# What a STAS domain asks of an antibody: a walk through single and paired swaps

The target is a STAS domain-containing protein from Acetobacteraceae, possibly one domain of a longer chain. STAS domains are best known from bacterial regulators of sigma factors and from sulfate transporters.

Target sequence: MAEAVQGGSPLISLPQRLDTSAAAELKALLLEETGAAEGAVPLLDASEVDYVGGLCLQLLLASGLKVGPCSEKAAEAFALFGVQQQLLEAMDEKESRHDG

The site has two neighboring parts. One runs from Y51 to Q58, starting in a loop and continuing into a helix. The other runs from C70 to E89, mostly helical, with a loop at G82. Together they offer a nonpolar surface (A79, L80, F81, L88), polar glutamines (Q58, Q84, Q85) and acidic side chains (E72, E76, E89).

The binder is an antibody Fv, a heavy and a light variable domain.

Starting design: VH: QVQLVQSGAEVKKPGSSVKVSCKASGGTSEQYAISWVRQAPGQGLEWMGGIYFDDGFTNYAQKFQGRVTITADESTSTAYMELSSLRSEDTAVYYCARATLKIPFFAFWGQGTLVTVSS VL: DIVMTQSPDSLAVSLGERATINCKSSQSLLDSYSQKNFLAWYQQKPGQPPKLLIYWASTRASGVPDRFSGSGSGTDFTLTISSLQAEDVAVYYCQQTYSLPHTFGQGTKVEIK

Folding the sequences together gives this model.
């Protein structure tokens, strides 16, 4: 169950290991949490993730969700496959808007 | 020390397929990816796709989707790239290259494999 | 696709003088979480595979002479060869690894004037 910890966006806590054995549970988690979050698009919390396998990566990409908090190991995995723009980019346009 | 050794040059007819191998030696237990990059004569570098060695997950550039298949045999530390339905514009040197978690850029390259497609 | 554009296409520099190559990306390569730019520079000599020179925009790869340096952030990057030597005659490529497909600049040929 996601809990909001930053700036009003709900967070979906990801399990520590996103390997093949975690894929079914991850898919169920992503479907349930996106279905419940009416009005506010949740962010993924990858702060405790220490491994990302390809199947779980596909599930994250397919979810359409962005990563908020992110561990160094998760960020390195996203970079290894070159998907950090798809997963980490969404907040720059909205959160960087300031007008003097 | 990491070395990537590729299979030898090939001459192919249009419409056929080619399969190039890339054997890694001196590797590490860290997660790594093998990418395939080609270079047509006198032209620049073009990424085709890659494979994540840990679980065999692959990504392909859209231009090659449906024609390229990248596989790996972990027991021999060898990656393979197969390109089907060859055309004359597929004439190029095909390189394999390795990236790791710590350096997600191509720090190590194979020697290249020339594939010539002609009638 | 992120388009990588190098300038100039070719460059002639006297031995011992500075060579400067620019690379511009169509989108920012700066990752906000790591604060790293996902840009690399490669050197390629005739008949050889490319060789990694610089990664994360400014980090020199192992074994690369200190006359090679990289700078820039976001969309604008520069490779500098502070004192060109004869063995530096090559084509130089920038590359982004921020997004799939990974893309390269068109290359810059460096020659001795």
């Amino acid at each position: 169950m996601a809990e909001a910890v930053q700036g009003g966006s709900p967070l979906i806590s990801l399990p520590q290991r996103l390997d093949t054995s975690a894929a079914a549970e991850l898919k169920a988690l992503l479907l349930e949490e996106t279905g419940a979050a009416e009005g506010a698009v949740p962010l993924l919390d990858a702060s405790e993730v220490d491994y990302v396998g390809g199947l779980c990566l596909q599930l994250l990409l397919a979810s359409g969700l962005k990563v908020g908090p992110c561990s160094e190991k998760a960020a390195e995995a996203f970079a290894l496959f070159g998907v950090q723009q798809q997963l980490l980019e969404a907040m720059d346009e909205k959160e960087s808007r300031h007008d003097g | 020390q990491v070395q990537l050794v590729q299979s030898g040059a090939e001459v192919k007819k249009p419409g056929s397929s080619v399969k190039v191998s890339c054997k890694a030696s001196g590797g590490t237990s860290e997660q790594y990816a093998i990418s395939w990059v080609r270079q047509a004569p006198g032209q620049g570098l073009e990424w085709m796709g890659g494979i994540y060695f840990d679980d065999g997950f692959t990504n392909y550039a859209q231009k090659f989707q449906g024609r390229v298949t990248i596989t790996a045999d972990e027991s021999t530390s060898t990656a393979y790239m197969e390109l089907s339905s060859l055309r004359s514009e597929d004439t190029a040197v095909y390189y394999c290259a390795r990236a790791t978690l710590k350096i997600p850029f191509f720090a190590f390259w194979g020697q290249g494999t020339l594939v010539t497609v002609s009638s | 696709d992120i388009v990588m554009t190098q300038s100039p296409d070719s460059l002639a520099v006297s031995l011992g003088e500075r060579a400067t190559i620019n690379c511009k990306s169509s989108q920012s390569l700066l990752d906000s979480y790591s604060q790293k730019n996902f840009l690399a520079w490669y050197q390629q000599k005739p008949g050889q595979p490319p060789k990694l020179l610089i990664y994360w925009a400014s980090t020199r790869a192992s074994g690369v002479p200190d006359r090679f340096s990289g700078s820039g952030s976001g969309t604008d990057f520069t490779l500098t060869i502070s004192s060109l030597q004869a063995e530096d005659v090559a084509v130089y490529y920038c590359q982004q690894t921020y997004s799939l497909p990974h893309t390269f600049g068109q290359g810059t040929k460096v020659e001795i004037k």

Binder residues carry the prefix H: or L: for their chain, and numbers simply count along each chain. Residues without a prefix belong to the target. Every structure here is computed, and so is every effect on binding, judged from how a structure prediction model rated the interface; nothing was measured. Each trial changes the running best, which at first is the starting design.

## 1. Positions H:101 and L:100

What happens when L becomes Y at position H:101, in CDR-H3, and L becomes D at position L:100, in CDR-L3?

Predicted binding is greatly reduced, so the starting design remains the running best. H:L101 had rested against E76, A77 and L80, and L:L100 against G82. The model places neither replacement with confidence. Both swaps put polar groups where nonpolar side chains had been, which may be part of the cost, but the pair cannot be split.

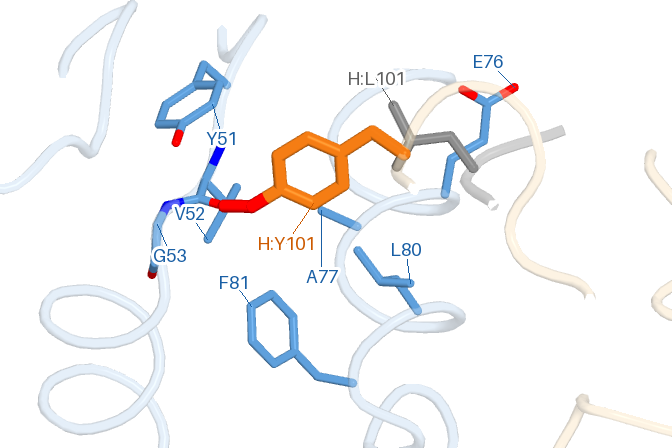
Close-up of L to Y at position H:101, with the old side chain gray, the new one orange and target residues including Y51, E76, A77, L80 and F81 blue. Only one of the repeated predictions is pictured each time, with dashes for its possible hydrogen bonds; only those that persist from model to model count as bonds in the text.

## 2. Positions L:98 and L:100

Can CDR-L3 take a larger ring at one position and no side chain at another, with Y to W at position L:98 and L to G at position L:100?

This version is less likely to bind, by the model, and is not carried forward. L:Y98 had lain against Q84 and Q85, and L:L100 against G82; neither new residue settles into a reliable position. Glycine has no side chain to replace leucine's nonpolar contact, a plausible contributor, though the tryptophan may matter as much.

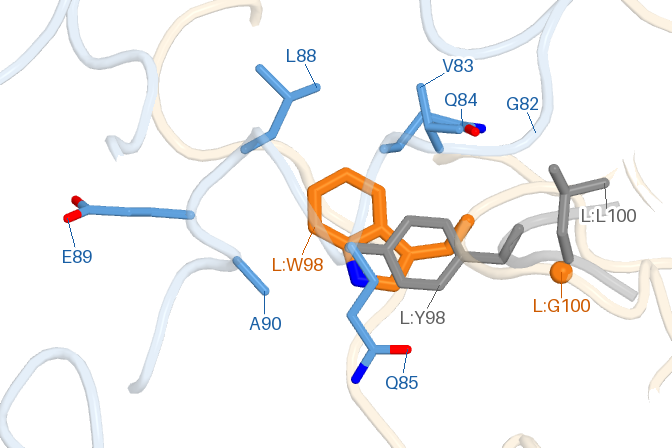
Close-up of Y to W at position L:98 and L to G at position L:100, with target residues including G82, Q84, Q85 and E89.

## 3. Position L:99

Does a longer polar side chain do more than a short one, when S becomes Q at position L:99 in CDR-L3?

Predicted binding is essentially unchanged, and the running best stays as it was. L:S99 had hydrogen-bonded to Q85 and touched it; L:Q99 keeps the hydrogen bond. Nearby, L:L100 loses its contact with G82. Both side chains are polar and uncharged, which probably explains why so little changes.

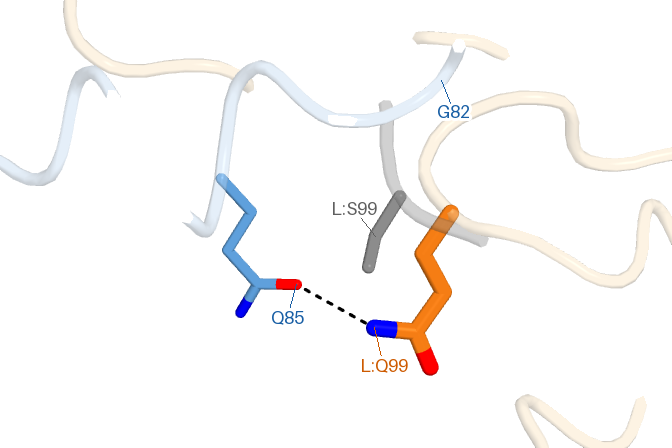
Close-up of S to Q at position L:99, with the target's G82 and Q85.

## 4. Positions H:104 and L:99

What if P becomes T at position H:104, in CDR-H3, while S becomes R at position L:99?

The pair is predicted to destabilize the complex, and the running best does not change. H:P104 had only brushed A79 and L80, while L:S99 had held Q85 through a hydrogen bond. Neither new side chain gets a dependable placement. Arginine is much bulkier than serine and may fit poorly here, but this trial cannot separate it from the threonine.

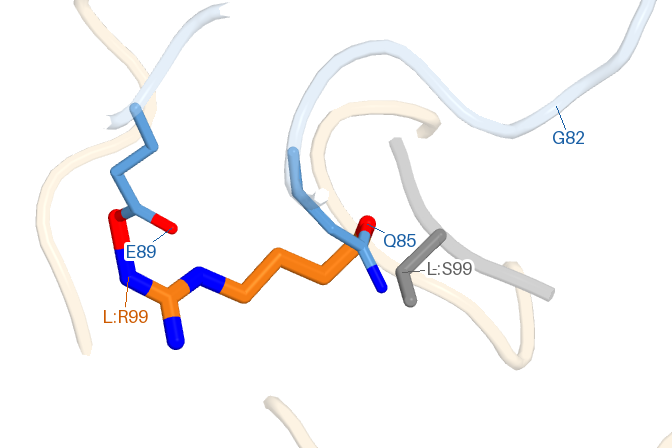
Close-up of S to R at position L:99, with the target's G82, Q85 and E89.

## 5. Position H:31

Would a longer, positively charged side chain suit CDR-H1, with Q to R at position H:31?

Predicted binding is improved, and this design becomes the running best. H:Q31 had rested on Y51 and hydrogen-bonded to the backbone of V52. H:R31 keeps both contacts and also reaches F81, while H:L101 gives up its contact with A77. The likely benefit is length: arginine can cover more of the surface without losing what glutamine held.

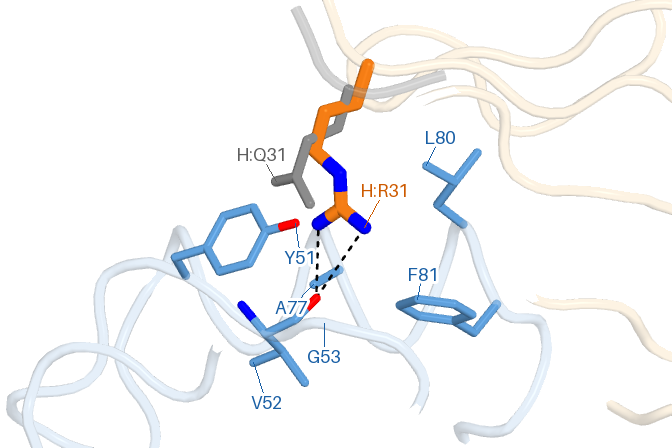
Close-up of Q to R at position H:31, with target residues including Y51, V52, L80 and F81.

## 6. Positions L:98 and L:102

Now the light chain: what do Y to N at position L:98 and H to R at position L:102 do to CDR-L3?

By the model, the new version is more likely to bind, and it is carried forward as the running best. L:Y98 had lain against Q84, Q85 and E89, with a hydrogen bond to E89 and a backbone-to-backbone one with Q85. L:N98 gives up the side-chain contacts but bonds through its backbone with both Q84 and Q85. L:H102 had only grazed G82, whereas L:R102 hydrogen-bonds to the backbone of L80. Nearby, L:S32 meets M91, L:S99 bonds to Q86 and L:L100 touches V83. Arginine's longer reach plausibly helps, but the two swaps share the credit.

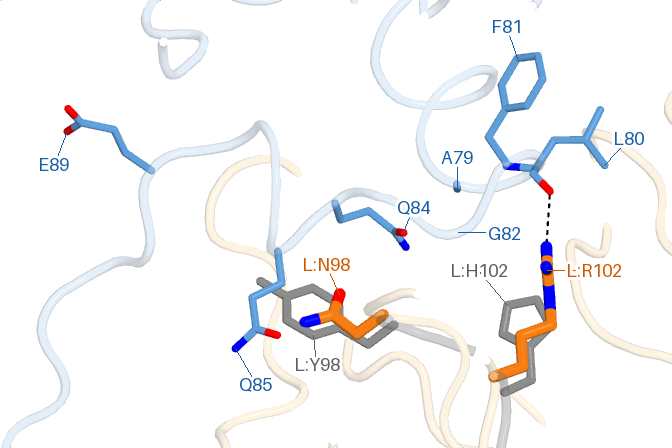
Close-up of Y to N at position L:98 and H to R at position L:102, with target residues including L80, G82, Q84, Q85 and E89.

## 7. Positions H:32 and H:55

How does the heavy chain respond to Y to D at position H:32, in CDR-H1, and D to S at position H:55, in CDR-H2?

Predicted binding falls sharply, and the swaps are dropped. H:Y32 had sat at the edge of L80, and H:D55 had hydrogen-bonded to the backbone of G54. The model is unsure where either replacement goes. Losing the bond to G54 is one plausible cost; an acid near nonpolar L80 could be another, and the trial does not tell them apart.

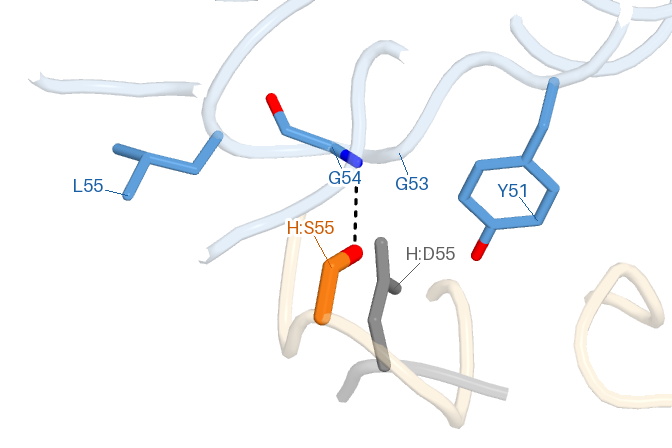
Close-up of D to S at position H:55, with the target's Y51, G53, G54 and L55.

## 8. Positions H:54 and L:33

Can the interface manage with D to I at position H:54, in CDR-H2, and Y to T at position L:33, in CDR-L1?

The complex is predicted to be strongly destabilized, so the running best stands. H:D54 had hydrogen-bonded to Y51; H:I54 finds no lasting partner. L:Y33 had hydrogen-bonded to the backbone of C70 and E72 and lain against C70, E72 and A75, but L:T33 merely grazes A75 and L88. Several light-chain hydrogen bonds to Q84 and Q86 also vanish, despite small new contacts at L80 and G82. Threonine is probably too small to replace tyrosine's contacts, though the isoleucine may share the blame.

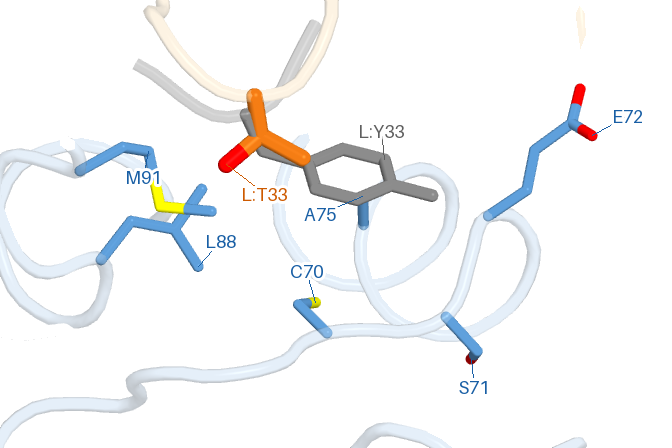
Close-up of Y to T at position L:33, with target residues including C70, E72, A75 and L88.

## 9. Positions H:57 and L:33

What follows from F to L at position H:57, in CDR-H2, together with Y to S at position L:33?

This pair is much less likely to bind, by the model, and is set aside. H:L57 touches the same residues as H:F57 did: G54, Q58 and F81. L:S33 loses both backbone hydrogen bonds and most of the contact L:Y33 made, keeping light touches on C70, A75 and L88. That points toward the small serine as a cause, but the swaps came together, so it remains a suspicion.

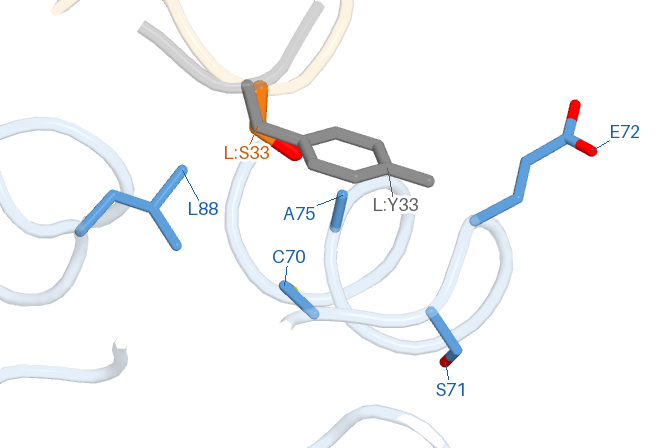
Close-up of Y to S at position L:33, with the target's C70, S71, E72, A75 and L88.

## 10. Position L:28

Does a positive charge at the rim of CDR-L1 matter, with S to R at position L:28?

Predicted binding hardly moves, and the running best is kept. L:S28 had only a slight touch on Q85, and L:R28 makes no lasting contact with the target. L:S32 also loses its contact with M91. A position that touches so little before and after probably has little influence.

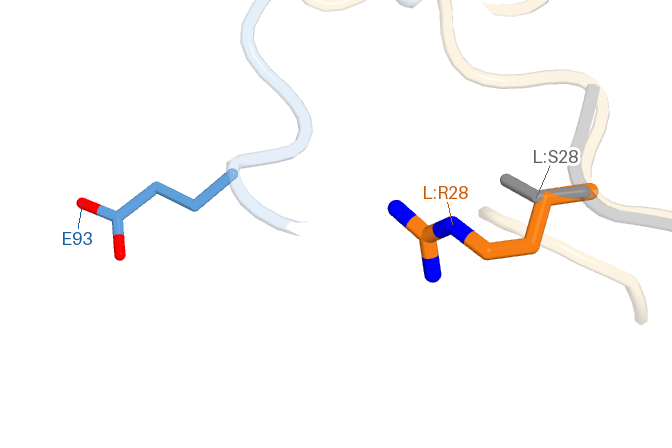
Close-up of S to R at position L:28, with the target's E93.

## 11. Position H:54

Returning to H:54 with nothing else altered, what does D to Y do?

Predicted binding is reduced, and the aspartate stays in the running best. The hydrogen bond from H:D54 to Y51 disappears, and H:Y54 finds no steady partner. There are gains elsewhere, including a salt bridge from H:K102 to E76, and losses too, including the hydrogen bond between L:Q27 and Q85. The small acid's bond to Y51 is probably worth more than a large ring without a partner.

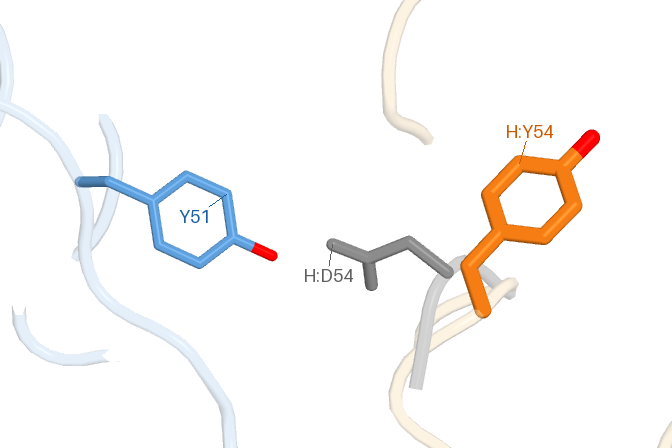
Close-up of D to Y at position H:54, with the target's Y51.

## 12. Position L:38

Is there room for a larger aromatic ring in CDR-L1, with F to W at position L:38?

The swap is predicted to destabilize the complex severely, and it is not kept. L:F38 had covered A79 and Q84; L:W38 still meets A79 but no longer Q84. The backbone bond between L:N98 and Q84 goes as well, while H:N59 gains a hydrogen bond to the backbone of F81. The bulkier ring probably fits this spot less well than phenylalanine.

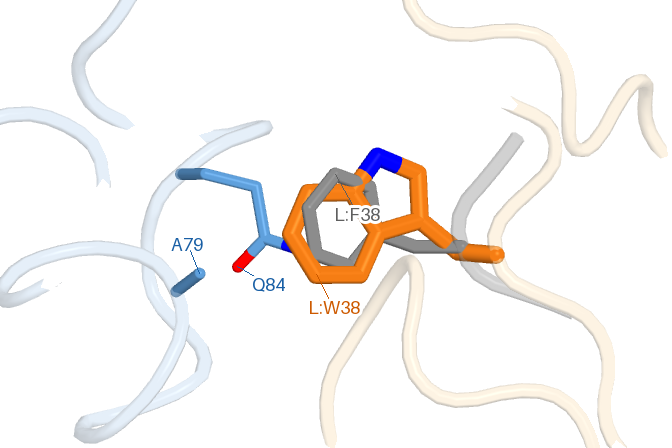
Close-up of F to W at position L:38, with the target's A79 and Q84.

## 13. Positions H:31 and L:32

What if R becomes H at position H:31 and S becomes R at position L:32, in CDR-L1?

Predicted binding drops by a large margin, leaving the running best in place. H:R31 had touched Y51 and L80 and hydrogen-bonded to the backbone of V52; H:H31 keeps only Y51. L:S32 had hydrogen-bonded to the backbone of E89 and met M91, while L:R32 touches A90 instead. H:K102 gains a salt bridge with E76, which does not rescue the design. Histidine's shorter reach may explain part of the loss, but the share due to L:R32 is unknown.

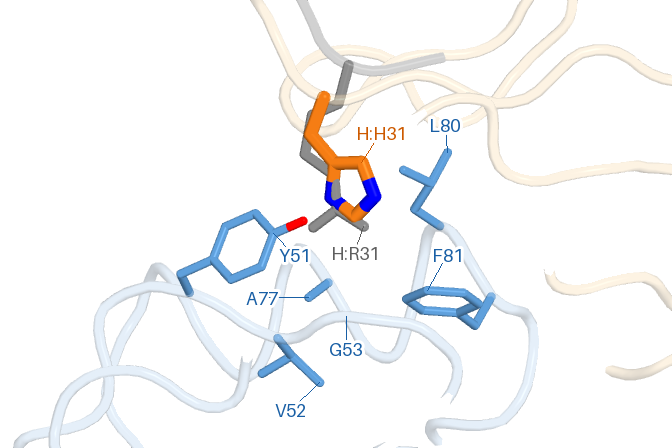
Close-up of R to H at position H:31, with target residues including Y51, V52, L80 and F81.

## 14. Positions H:52 and L:31

Can nonpolar side chains serve in both chains, with Y to M at position H:52, in CDR-H2, and D to L at position L:31, in CDR-L1?

Predicted binding is improved, and this pair enters the running best. H:M52 still covers L80 and F81, though it loses the tyrosine's hydrogen bond to the backbone of F81. L:D31 had touched only Q84; L:L31 reaches Q84, L88 and E89. H:K102 also forms a salt bridge with E72, while L:Q27 loses its bond to Q85. Trading an acid for a nonpolar side chain near L88 and acidic E89 is a plausible source of the gain, though the methionine came along with it.

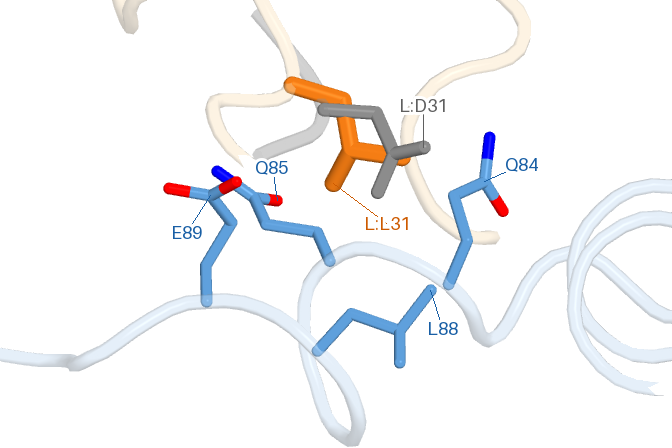
Close-up of D to L at position L:31, with the target's Q84, Q85, L88 and E89.

## 15. Position L:97

If a residue bonds through its backbone, is its side chain free to change, as in T to K at position L:97, in CDR-L3?

The model rates this version far less likely to bind, and threonine is retained. The backbone hydrogen bond to Q84 survives. What fades is nearby: H:P104 on A79, L:L31 on L88 and L:N98 on Q85. These losses do not fully explain so large a drop; a long, charged side chain may be hard to accommodate here.

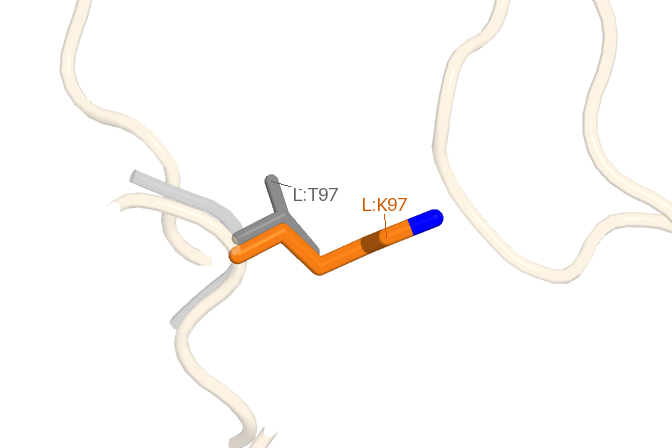
Close-up of T to K at position L:97, where no target residue is close enough to be drawn.

## 16. Positions H:52 and L:61

What do charges do at M to R at position H:52 and A to E at position L:61, in CDR-L2?

Predicted binding is greatly reduced, and neither swap is adopted. H:M52 had covered L80 and F81; H:R52 holds F81 and hydrogen-bonds to the backbone of V52, but leaves L80. Position L:61 has no lasting target contact before or after. A charged side chain probably suits this nonpolar patch less well than methionine, though the glutamate's part is unresolved.

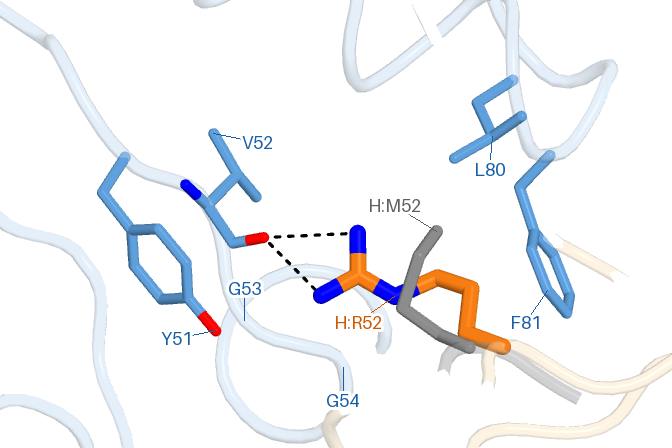
Close-up of M to R at position H:52, with target residues including Y51, V52, L80 and F81.

## 17. Position H:101

How much rides on the leucine in CDR-H3, if L becomes A at position H:101?

Predicted binding is about the same, so the running best keeps its leucine. H:L101 had rested on E76, A77 and L80, while H:A101 only skims E76 and L80. The contacts alone would suggest a loss, and they do not explain why none is predicted.

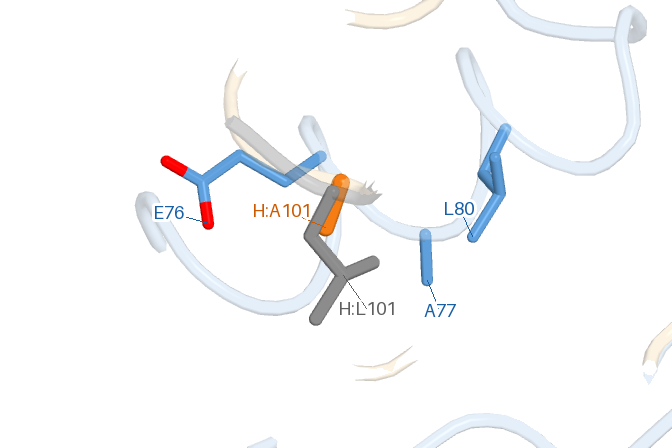
Close-up of L to A at position H:101, with the target's E76, A77 and L80.

## 18. Positions L:30 and L:99

Do L to I at position L:30, in CDR-L1, and S to D at position L:99 shift anything?

The model sees no real difference, and the running best is unchanged. L:L30 had grazed E89, and L:I30 grazes Q85 and E89. At L:99 both serine and aspartate lie only lightly near G82 and Q85. Such slight contacts probably leave little to gain or lose.

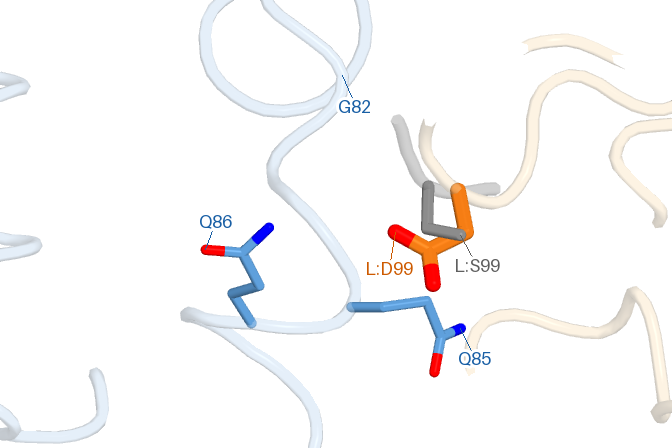
Close-up of S to D at position L:99, with the target's G82, Q85 and Q86.

## The overall best

The best design is the one reached in trial 14. It differs from the start by Q to R at position H:31, Y to M at position H:52, D to L at position L:31, Y to N at position L:98 and H to R at position L:102. Its predicted binding is far better than that of the starting design.

Final design: VH: QVQLVQSGAEVKKPGSSVKVSCKASGGTSERYAISWVRQAPGQGLEWMGGIMFDDGFTNYAQKFQGRVTITADESTSTAYMELSSLRSEDTAVYYCARATLKIPFFAFWGQGTLVTVSS VL: DIVMTQSPDSLAVSLGERATINCKSSQSLLLSYSQKNFLAWYQQKPGQPPKLLIYWASTRASGVPDRFSGSGSGTDFTLTISSLQAEDVAVYYCQQTNSLPRTFGQGTKVEIK

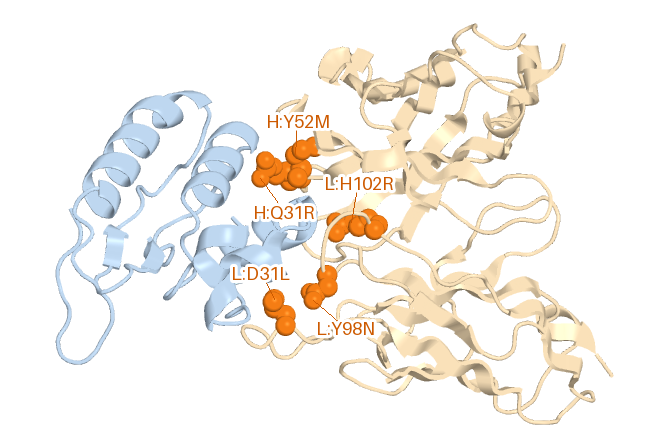
The whole final complex, with the target pale blue, the binder pale orange and the side chains that differ from the start shown as orange spheres.

## What this target wants from a binder

At the Y51 to Q58 side, the predictions favor a long side chain at H:31: arginine meets Y51 and F81 and hydrogen-bonds to the backbone of V52. They favor keeping aspartate at H:54, where tyrosine alone weakened predicted binding. Aspartate at H:55, bonded to the backbone of G54, also looks worth keeping, but it was tested only alongside another swap.

Over L80 and F81, a nonpolar side chain at H:52 is favored, with methionine in the best design and arginine in a failed pair. H:101 tolerates alanine, so its leucine seems less critical than its contacts suggest.

On the light chain, phenylalanine at L:38 is favored against A79 and Q84, and tryptophan is best avoided. Tyrosine at L:33 is probably important, since both pairs with a small residue there did much worse. Leucine at L:31 suits L88, and arginine at L:102 bonds to the backbone of A79 and L80, but each arrived with a partner swap. At L:97, keep threonine and avoid lysine. L:99 accepts glutamine, and aspartate in a neutral pair; arginine there appeared only in a weaker pair.

The broad pattern is nonpolar cover for A79, L80, F81 and L88, well-placed polar groups around them, and caution with bulk or charge where the fit is close. These are predictions, and whether any of these designs really binds is unknown.